# Substitutions in a nanobody designed against a Niallia monooxygenase

Target, antibiotic biosynthesis monooxygenase from Niallia: MIIQLVENTVKPGKKEEYIKNAKEFCKANKENVDGCLGAYVLTDSEKEDSVYIVNVWESQERMGSEKAGGIFLKHKASLKPYFVKNETTLLELV

Starting nanobody, numbered sequentially along the chain: QVQLVESGGGLVQAGGSLRLSCAASGSIEDVIRVGWYRQAPGKQRELVAAILSKFYTKYADSVKGRFTLSRDNAKNTVYLQMNSLKPEDTAVYYCNVRLEDDYWGQGTQVTVSS

In silico complex, binder last:
Amino acid sequence: MIIQLVENTVKPGKKEEYIKNAKEFCKANKENVDGCLGAYVLTDSEKEDSVYIVNVWESQERMGSEKAGGIFLKHKASLKPYFVKNETTLLELV
Amino acid sequence: QVQLVESGGGLVQAGGSLRLSCAASGSIEDVIRVGWYRQAPGKQRELVAAILSKFYTKYADSVKGRFTLSRDNAKNTVYLQMNSLKPEDTAVYYCNVRLEDDYWGQGTQVTVSS
């Protein structure tokens, strides 16, 4: 089981718009991608400009599937105007 | 539209090495898939190695441990290092990028002689 943790730094004043679009992305993954076990949008009380997108995948192969890639590509355009940068951490449940 | 130009193919003896290069006309960082396929005469095109969704690299079982896929995002270039080449690796090798559509290079011939 793979946890894809993406910390997104959002533009000032764009956090709520980013969260709205990030929730649609997470919903699309959960509803349409086999092997997506969960998808969540999170905030950090210590970092006002951060929004986390967390995807839980059955495996790296499922995370790398064409369906998952297609969902990401479709939603990338709606997220890009509102973020500055991101960092991805891949975690494995042991 | 993404244009792909392969290079580095040729004739090599069994046990030898080649490095294939594929230069893309645009960014290859946020693609669904980028990598290499091959097609031998009379066979279907098959996956050799691909980077999927930025973080996962898949190799065909027949090339694991011998071939290494890498990329240079600043140069929009993908590389396939092929070591310990065998006659059964003889094929035309195609660079591939998947966005909304598949984009293919013209192919480069790799011939491995006994």

All structures and binding effects described here were predicted by computation, and none was measured.

## 1. R33N and L52D

The mutant combining R33N in CDR1 with L52D in CDR2 ranked worse than the starting sequence. Binder R33 had formed a salt bridge with target E66, and L52 had rested against target G64; the mutant could not be placed reliably. Removing a positive charge and adding a negative one probably suited this acidic surface poorly.

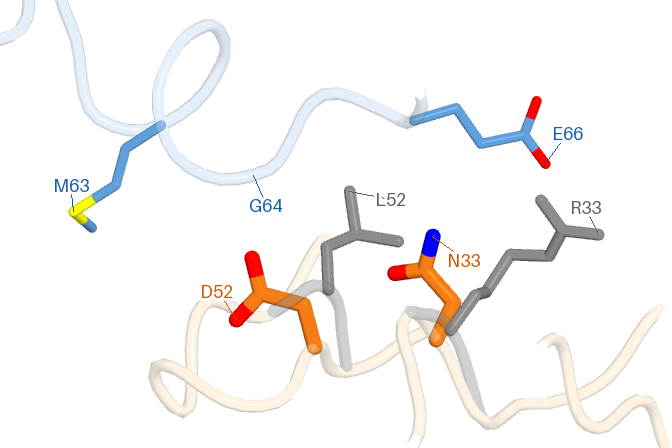
L52D and R33N overlaid on the parent pose, with old side chains gray, new ones orange and target M63, G64 and E66 blue. Here and below, any dashes link polar atoms that lie close in one sampled model; the text counts only contacts that most of the models share.

## 2. L52Q and R98K

L52Q, together with R98K in CDR3, was predicted to boost binding, and both entered the parent sequence. The glutamine amide hydrogen-bonded to the backbone of target G64, which a leucine side chain cannot do. Binder S53 gained bonds to the backbone of target S65 and G69, and binder F55 exchanged target T88 for M63. The new bonds may have outweighed the loss of salt bridges from binder R98 and K58 to target E66 and E61, respectively, although neither substitution was tested alone.

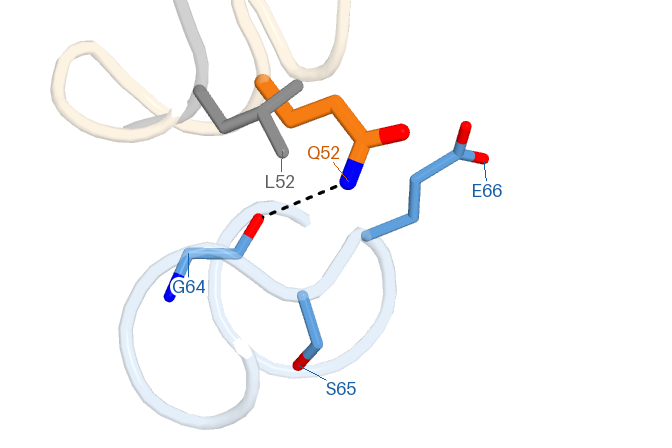
L52Q beside target G64, S65 and E66.

## 3. I32F

I32F in CDR1 was computed to be strongly unfavorable. Isoleucine had nestled against E66, G70 and L73 on a target helix, whereas phenylalanine gave no dependable complex. The ring was probably too large for this space.

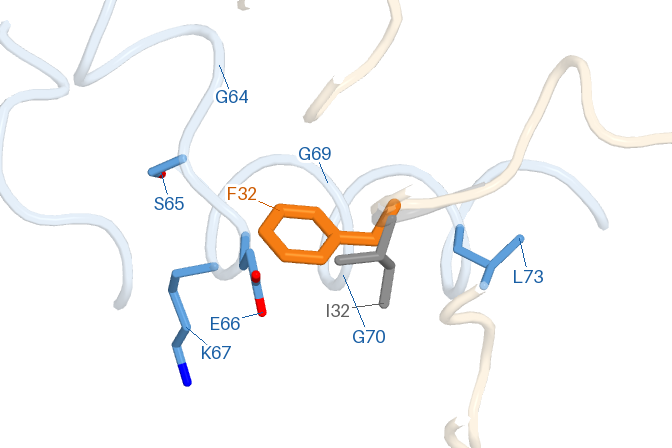
I32F overlaid on the parent pose near target E66, G69, G70 and L73.

## 4. Q52L and S53G

The CDR2 pair Q52L and S53G left the ranking essentially unchanged and was not retained. Both positions lost their hydrogen bonds to the target backbone. L52 still lay against target G64, however, and the returning contacts of binder F55 with target T88 and binder K58 with target E61 may have compensated.

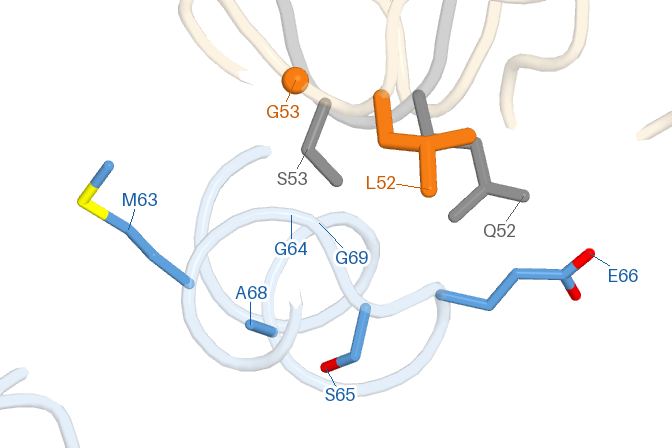
S53G and Q52L beside target M63 to E66, A68 and G69.

## 5. E100Y

E100Y in CDR3 was computed to be neutral, and the parent sequence kept E100. Tyrosine leaned on target L73, which glutamate had only grazed, but the added hydrophobic contact brought no evident benefit.

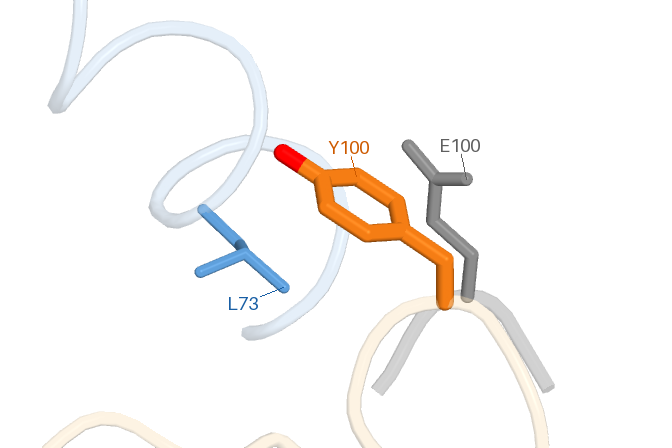
E100Y beside target L73.

## 6. S53N

The S53N mutant came out ahead in the prediction and became the parent sequence. Serine had hydrogen-bonded to the backbone of target G64, S65 and G69. Asparagine instead bonded to the backbone of target M63 while lying against G64 and G69. Glycines leave the main chain accessible, and the longer amide may have fitted this surface more closely.

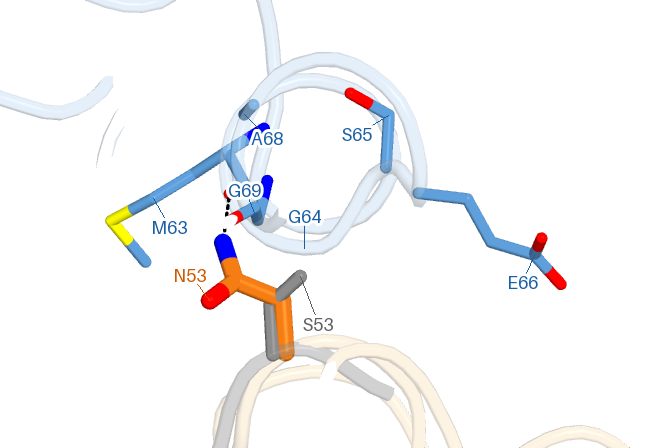
S53N beside target M63, G64, S65 and G69.

## 7. N53Y

N53Y produced a far poorer predicted binder. No credible binding arrangement replaced the one in which asparagine had reached the backbone of target M63, suggesting that an aromatic ring could not fit so near the main chain.

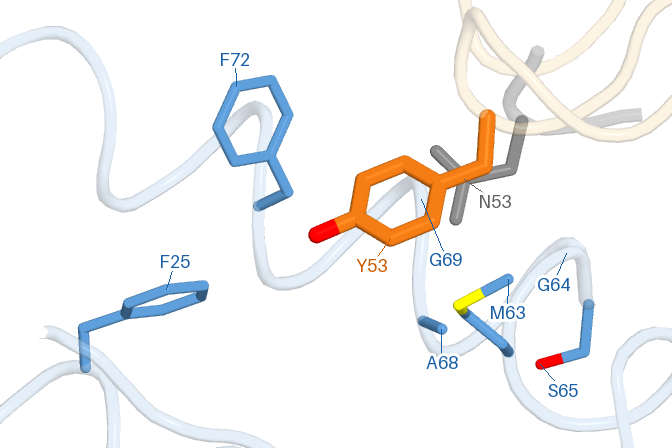
N53Y among target F25, M63, G64, G69 and F72.

## 8. Y56R

Y56R in CDR2 was predicted to diminish binding sharply. Tyrosine had covered target E61 and G64, while arginine scarcely reached either and formed no salt bridge with E61. A flat ring apparently served better here than a complementary charge.

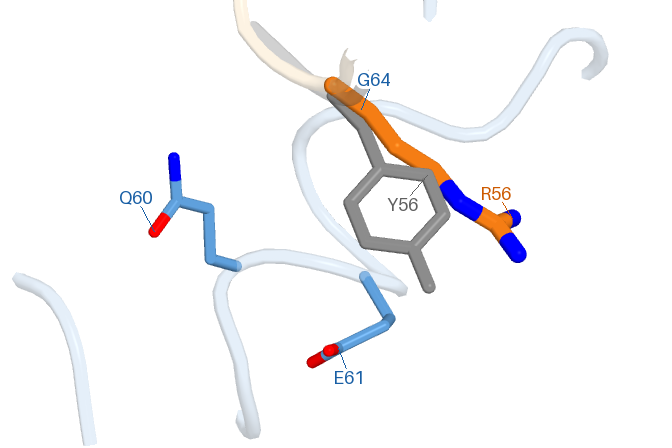
Y56R beside target Q60, E61 and G64.

## 9. V31A and L99F

With V31A in CDR1 and L99F in CDR3, the nanobody ranked better, and both substitutions were carried forward. Position 31 made no persistent target contact before or after, and phenylalanine met target L73 as leucine had. Elsewhere, binder Q52 settled against target G64, N53 bonded to the backbone of target S65, and F55 regained target T88. Contacts of binder I32 with target G70 and binder N53 with target G69 disappeared, as did a backbone hydrogen bond from F55 to target Q60. These scattered changes did not reveal which substitution was responsible.

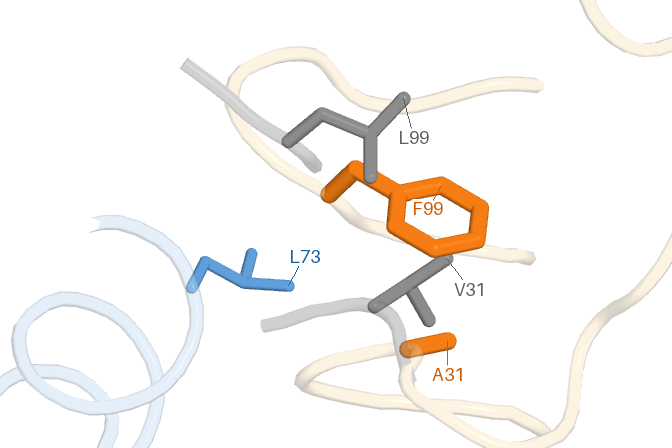
L99F and V31A, shown with target L73.

## 10. K98Y and F99L

Combining K98Y and F99L in CDR3 put the mutant far behind in the prediction. K98 had lain along target E66 and F99 against target L73, and both contacts became marginal. Binder N53 also lost its bond to target S65. Removing a flexible, positive side chain beside E66 was a plausible cause, but its effect was not isolated.

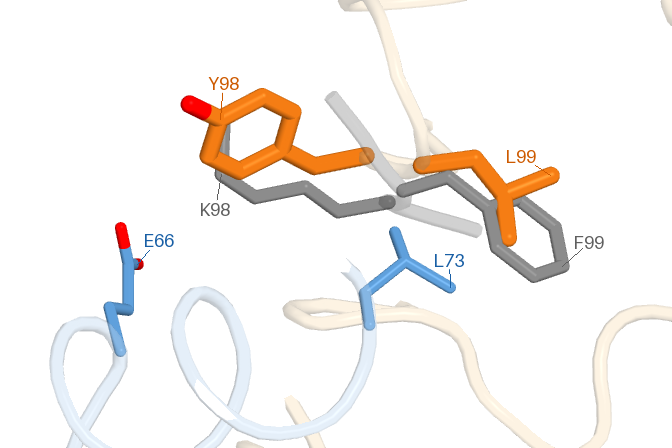
K98Y and F99L beside target E66 and L73.

## 11. I32K and K98H

I32K with K98H ranked far worse. The parent's I32 had contacted target E66, G69 and L73, and its K98 had contacted E66; the mutant had no well-defined position on the target. Lysine may have carried a charge into a close, partly hydrophobic contact, while histidine offered less reach and little charge.

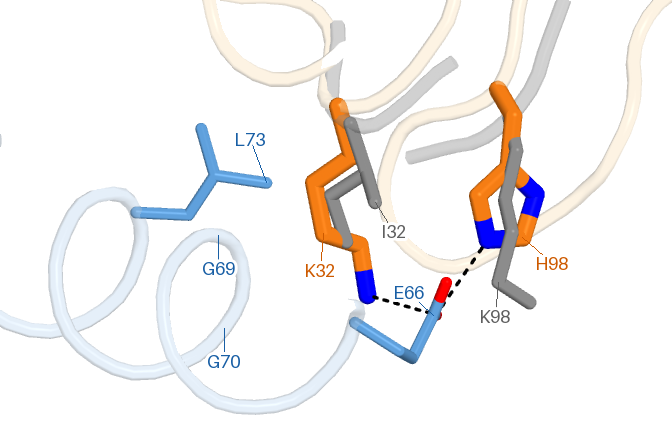
I32K and K98H near target E66, G69, G70 and L73.

## 12. D30A and Y56E

D30A in CDR1 and Y56E were together computed to be highly unfavorable. Binder D30 had formed a salt bridge with target K76 and touched F72, while Y56 had covered target Q60, E61 and G64. No reliable complex emerged, possibly because alanine could not pair with K76 and the new glutamate faced the like charge of E61.

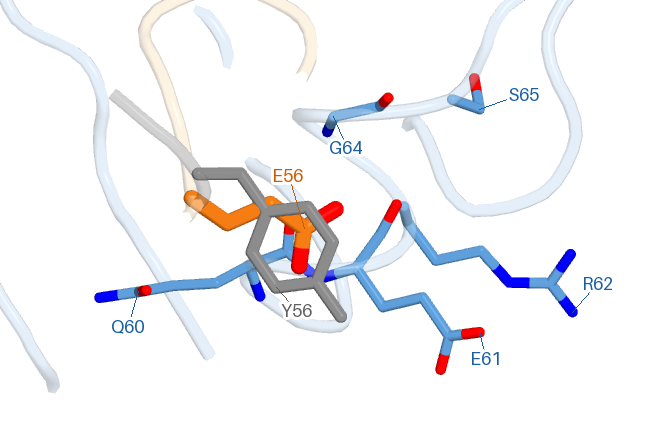
Y56E overlaid on the parent pose near target Q60, E61 and G64.

## 13. D30E and Y56F

The conservative pair D30E and Y56F gave a much poorer predicted binder. E30 kept the salt bridge to target K76 but lost F72, and F56 retained the tyrosine's partners. Binder K98 and F99, however, lost their contacts with target E66 and L73. The longer acid or the missing hydroxyl may have shifted the nanobody, though the local contacts did not explain so large a decline.

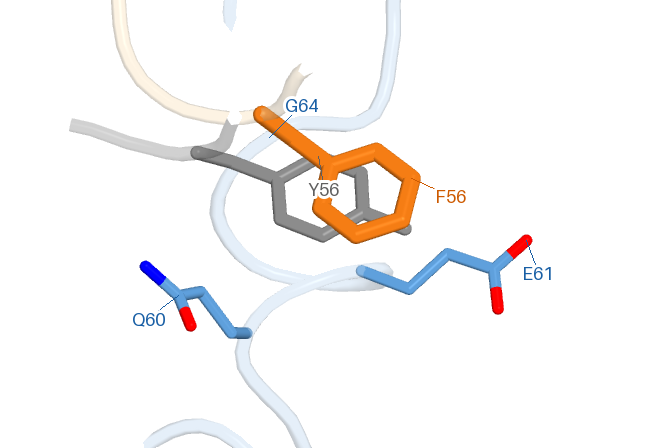
Y56F beside target Q60, E61 and G64.

## 14. R33Y

A large loss of binding was predicted for R33Y. Tyrosine could not reproduce the arginine's salt bridge to target E66, and the mutant's placement was uncertain. Consistent with mutant 1, this suggested that the charge pair anchored the interface.

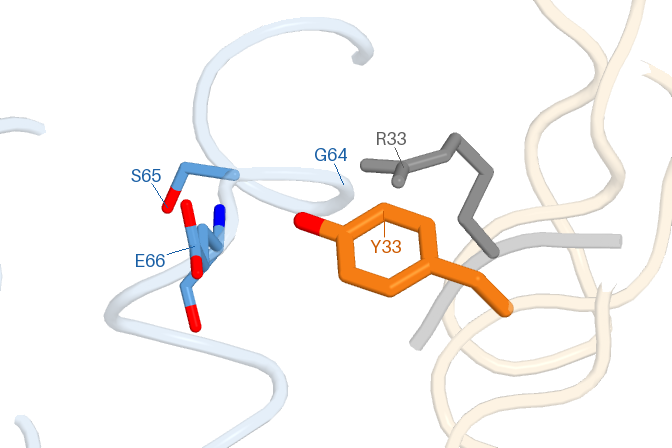
R33Y beside target G64, S65 and E66.

## 15. F99E

F99E came out about level in the prediction and was not adopted. Contact with target L73 largely vanished, while target K80 formed a salt bridge with binder D30 and came near the like charge of binder K54. Either the new bridge offset the loss or the ring had contributed little.

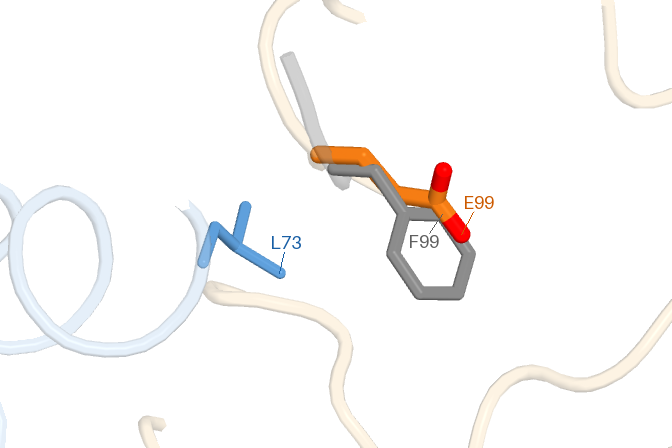
F99E beside target L73.

## 16. N53T

The N53T mutant ranked far worse. Threonine stayed against target G64 but lost the asparagine's hydrogen bonds to the backbone of M63, G64 and S65. Contacts of binder D30 with target F72 and binder Q52 with target G64 also loosened. The short, branched side chain probably could not reach the same backbone groups.

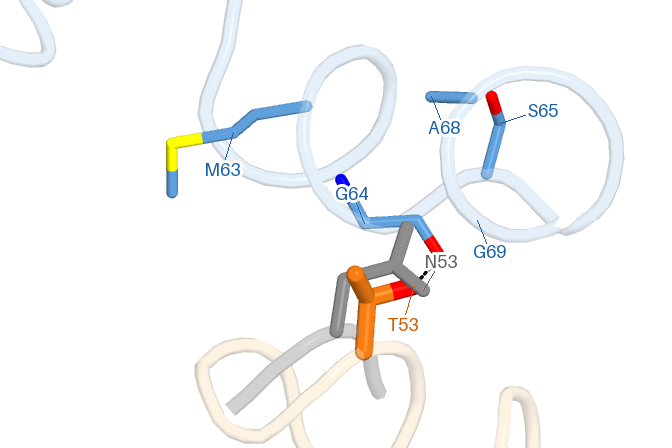
N53T beside target M63, G64, S65, A68 and G69.

## 17. D30H

D30H was predicted to diminish binding. Histidine remained against target F72 and K76 but formed no salt bridge, and several CDR2 contacts rearranged. The result pointed to a role for the aspartate's charge beyond simple contact.

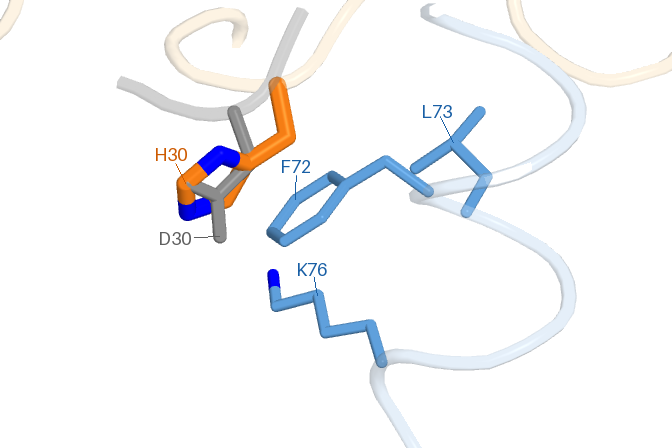
D30H beside target F72, L73 and K76.

## 18. N53V

N53V fell far behind the parent sequence in the prediction. Valine had no polar side-chain group to replace the bonds to the backbone of target M63, G64 and S65, which may explain why no convincing complex was obtained.

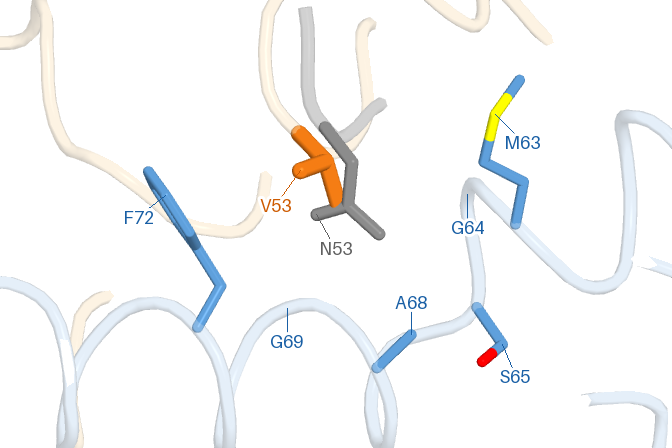
N53V among target M63, G64, S65, G69 and F72.

## Final design and predicted preferences

The best design carried V31A, L52Q, S53N, R98K and L99F: QVQLVESGGGLVQAGGSLRLSCAASGSIEDAIRVGWYRQAPGKQRELVAAIQNKFYTKYADSVKGRFTLSRDNAKNTVYLQMNSLKPEDTAVYYCNVKFEDDYWGQGTQVTVSS

It ranked far better than the starting nanobody, and its interface was predicted with moderate confidence.

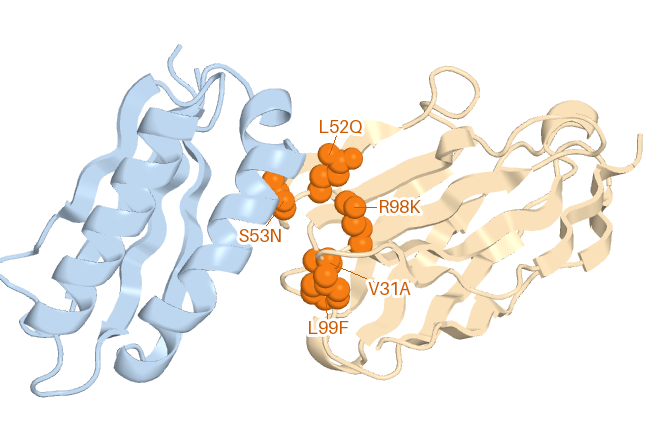
The final complex, with the target pale blue, the binder pale orange and side chains that differ from the start as orange spheres.

The predictions favored a binder that offered amide side chains to the target backbone from M63 to S65. Asparagine at binder position 53 was the clearest case, with tyrosine, threonine and valine all far worse; glutamine at 52 was supported only in combination. They also favored retaining binder R33 opposite target E66 and binder D30 opposite target K76, along with a compact hydrophobic I32 against the helix and an aromatic Y56 over target Q60, E61 and G64.

Binder K98 beside target E66 appeared worth keeping, although it was never changed alone, and F55 contacted target T88 and L90 but was never varied. Positions 99 and 100 were more tolerant, and covering target L73 from either gave no clear advantage. The predictions argued against bulky rings at 32 or 53, charged replacements for Y56, and loss of the salt bridges at 30 and 33.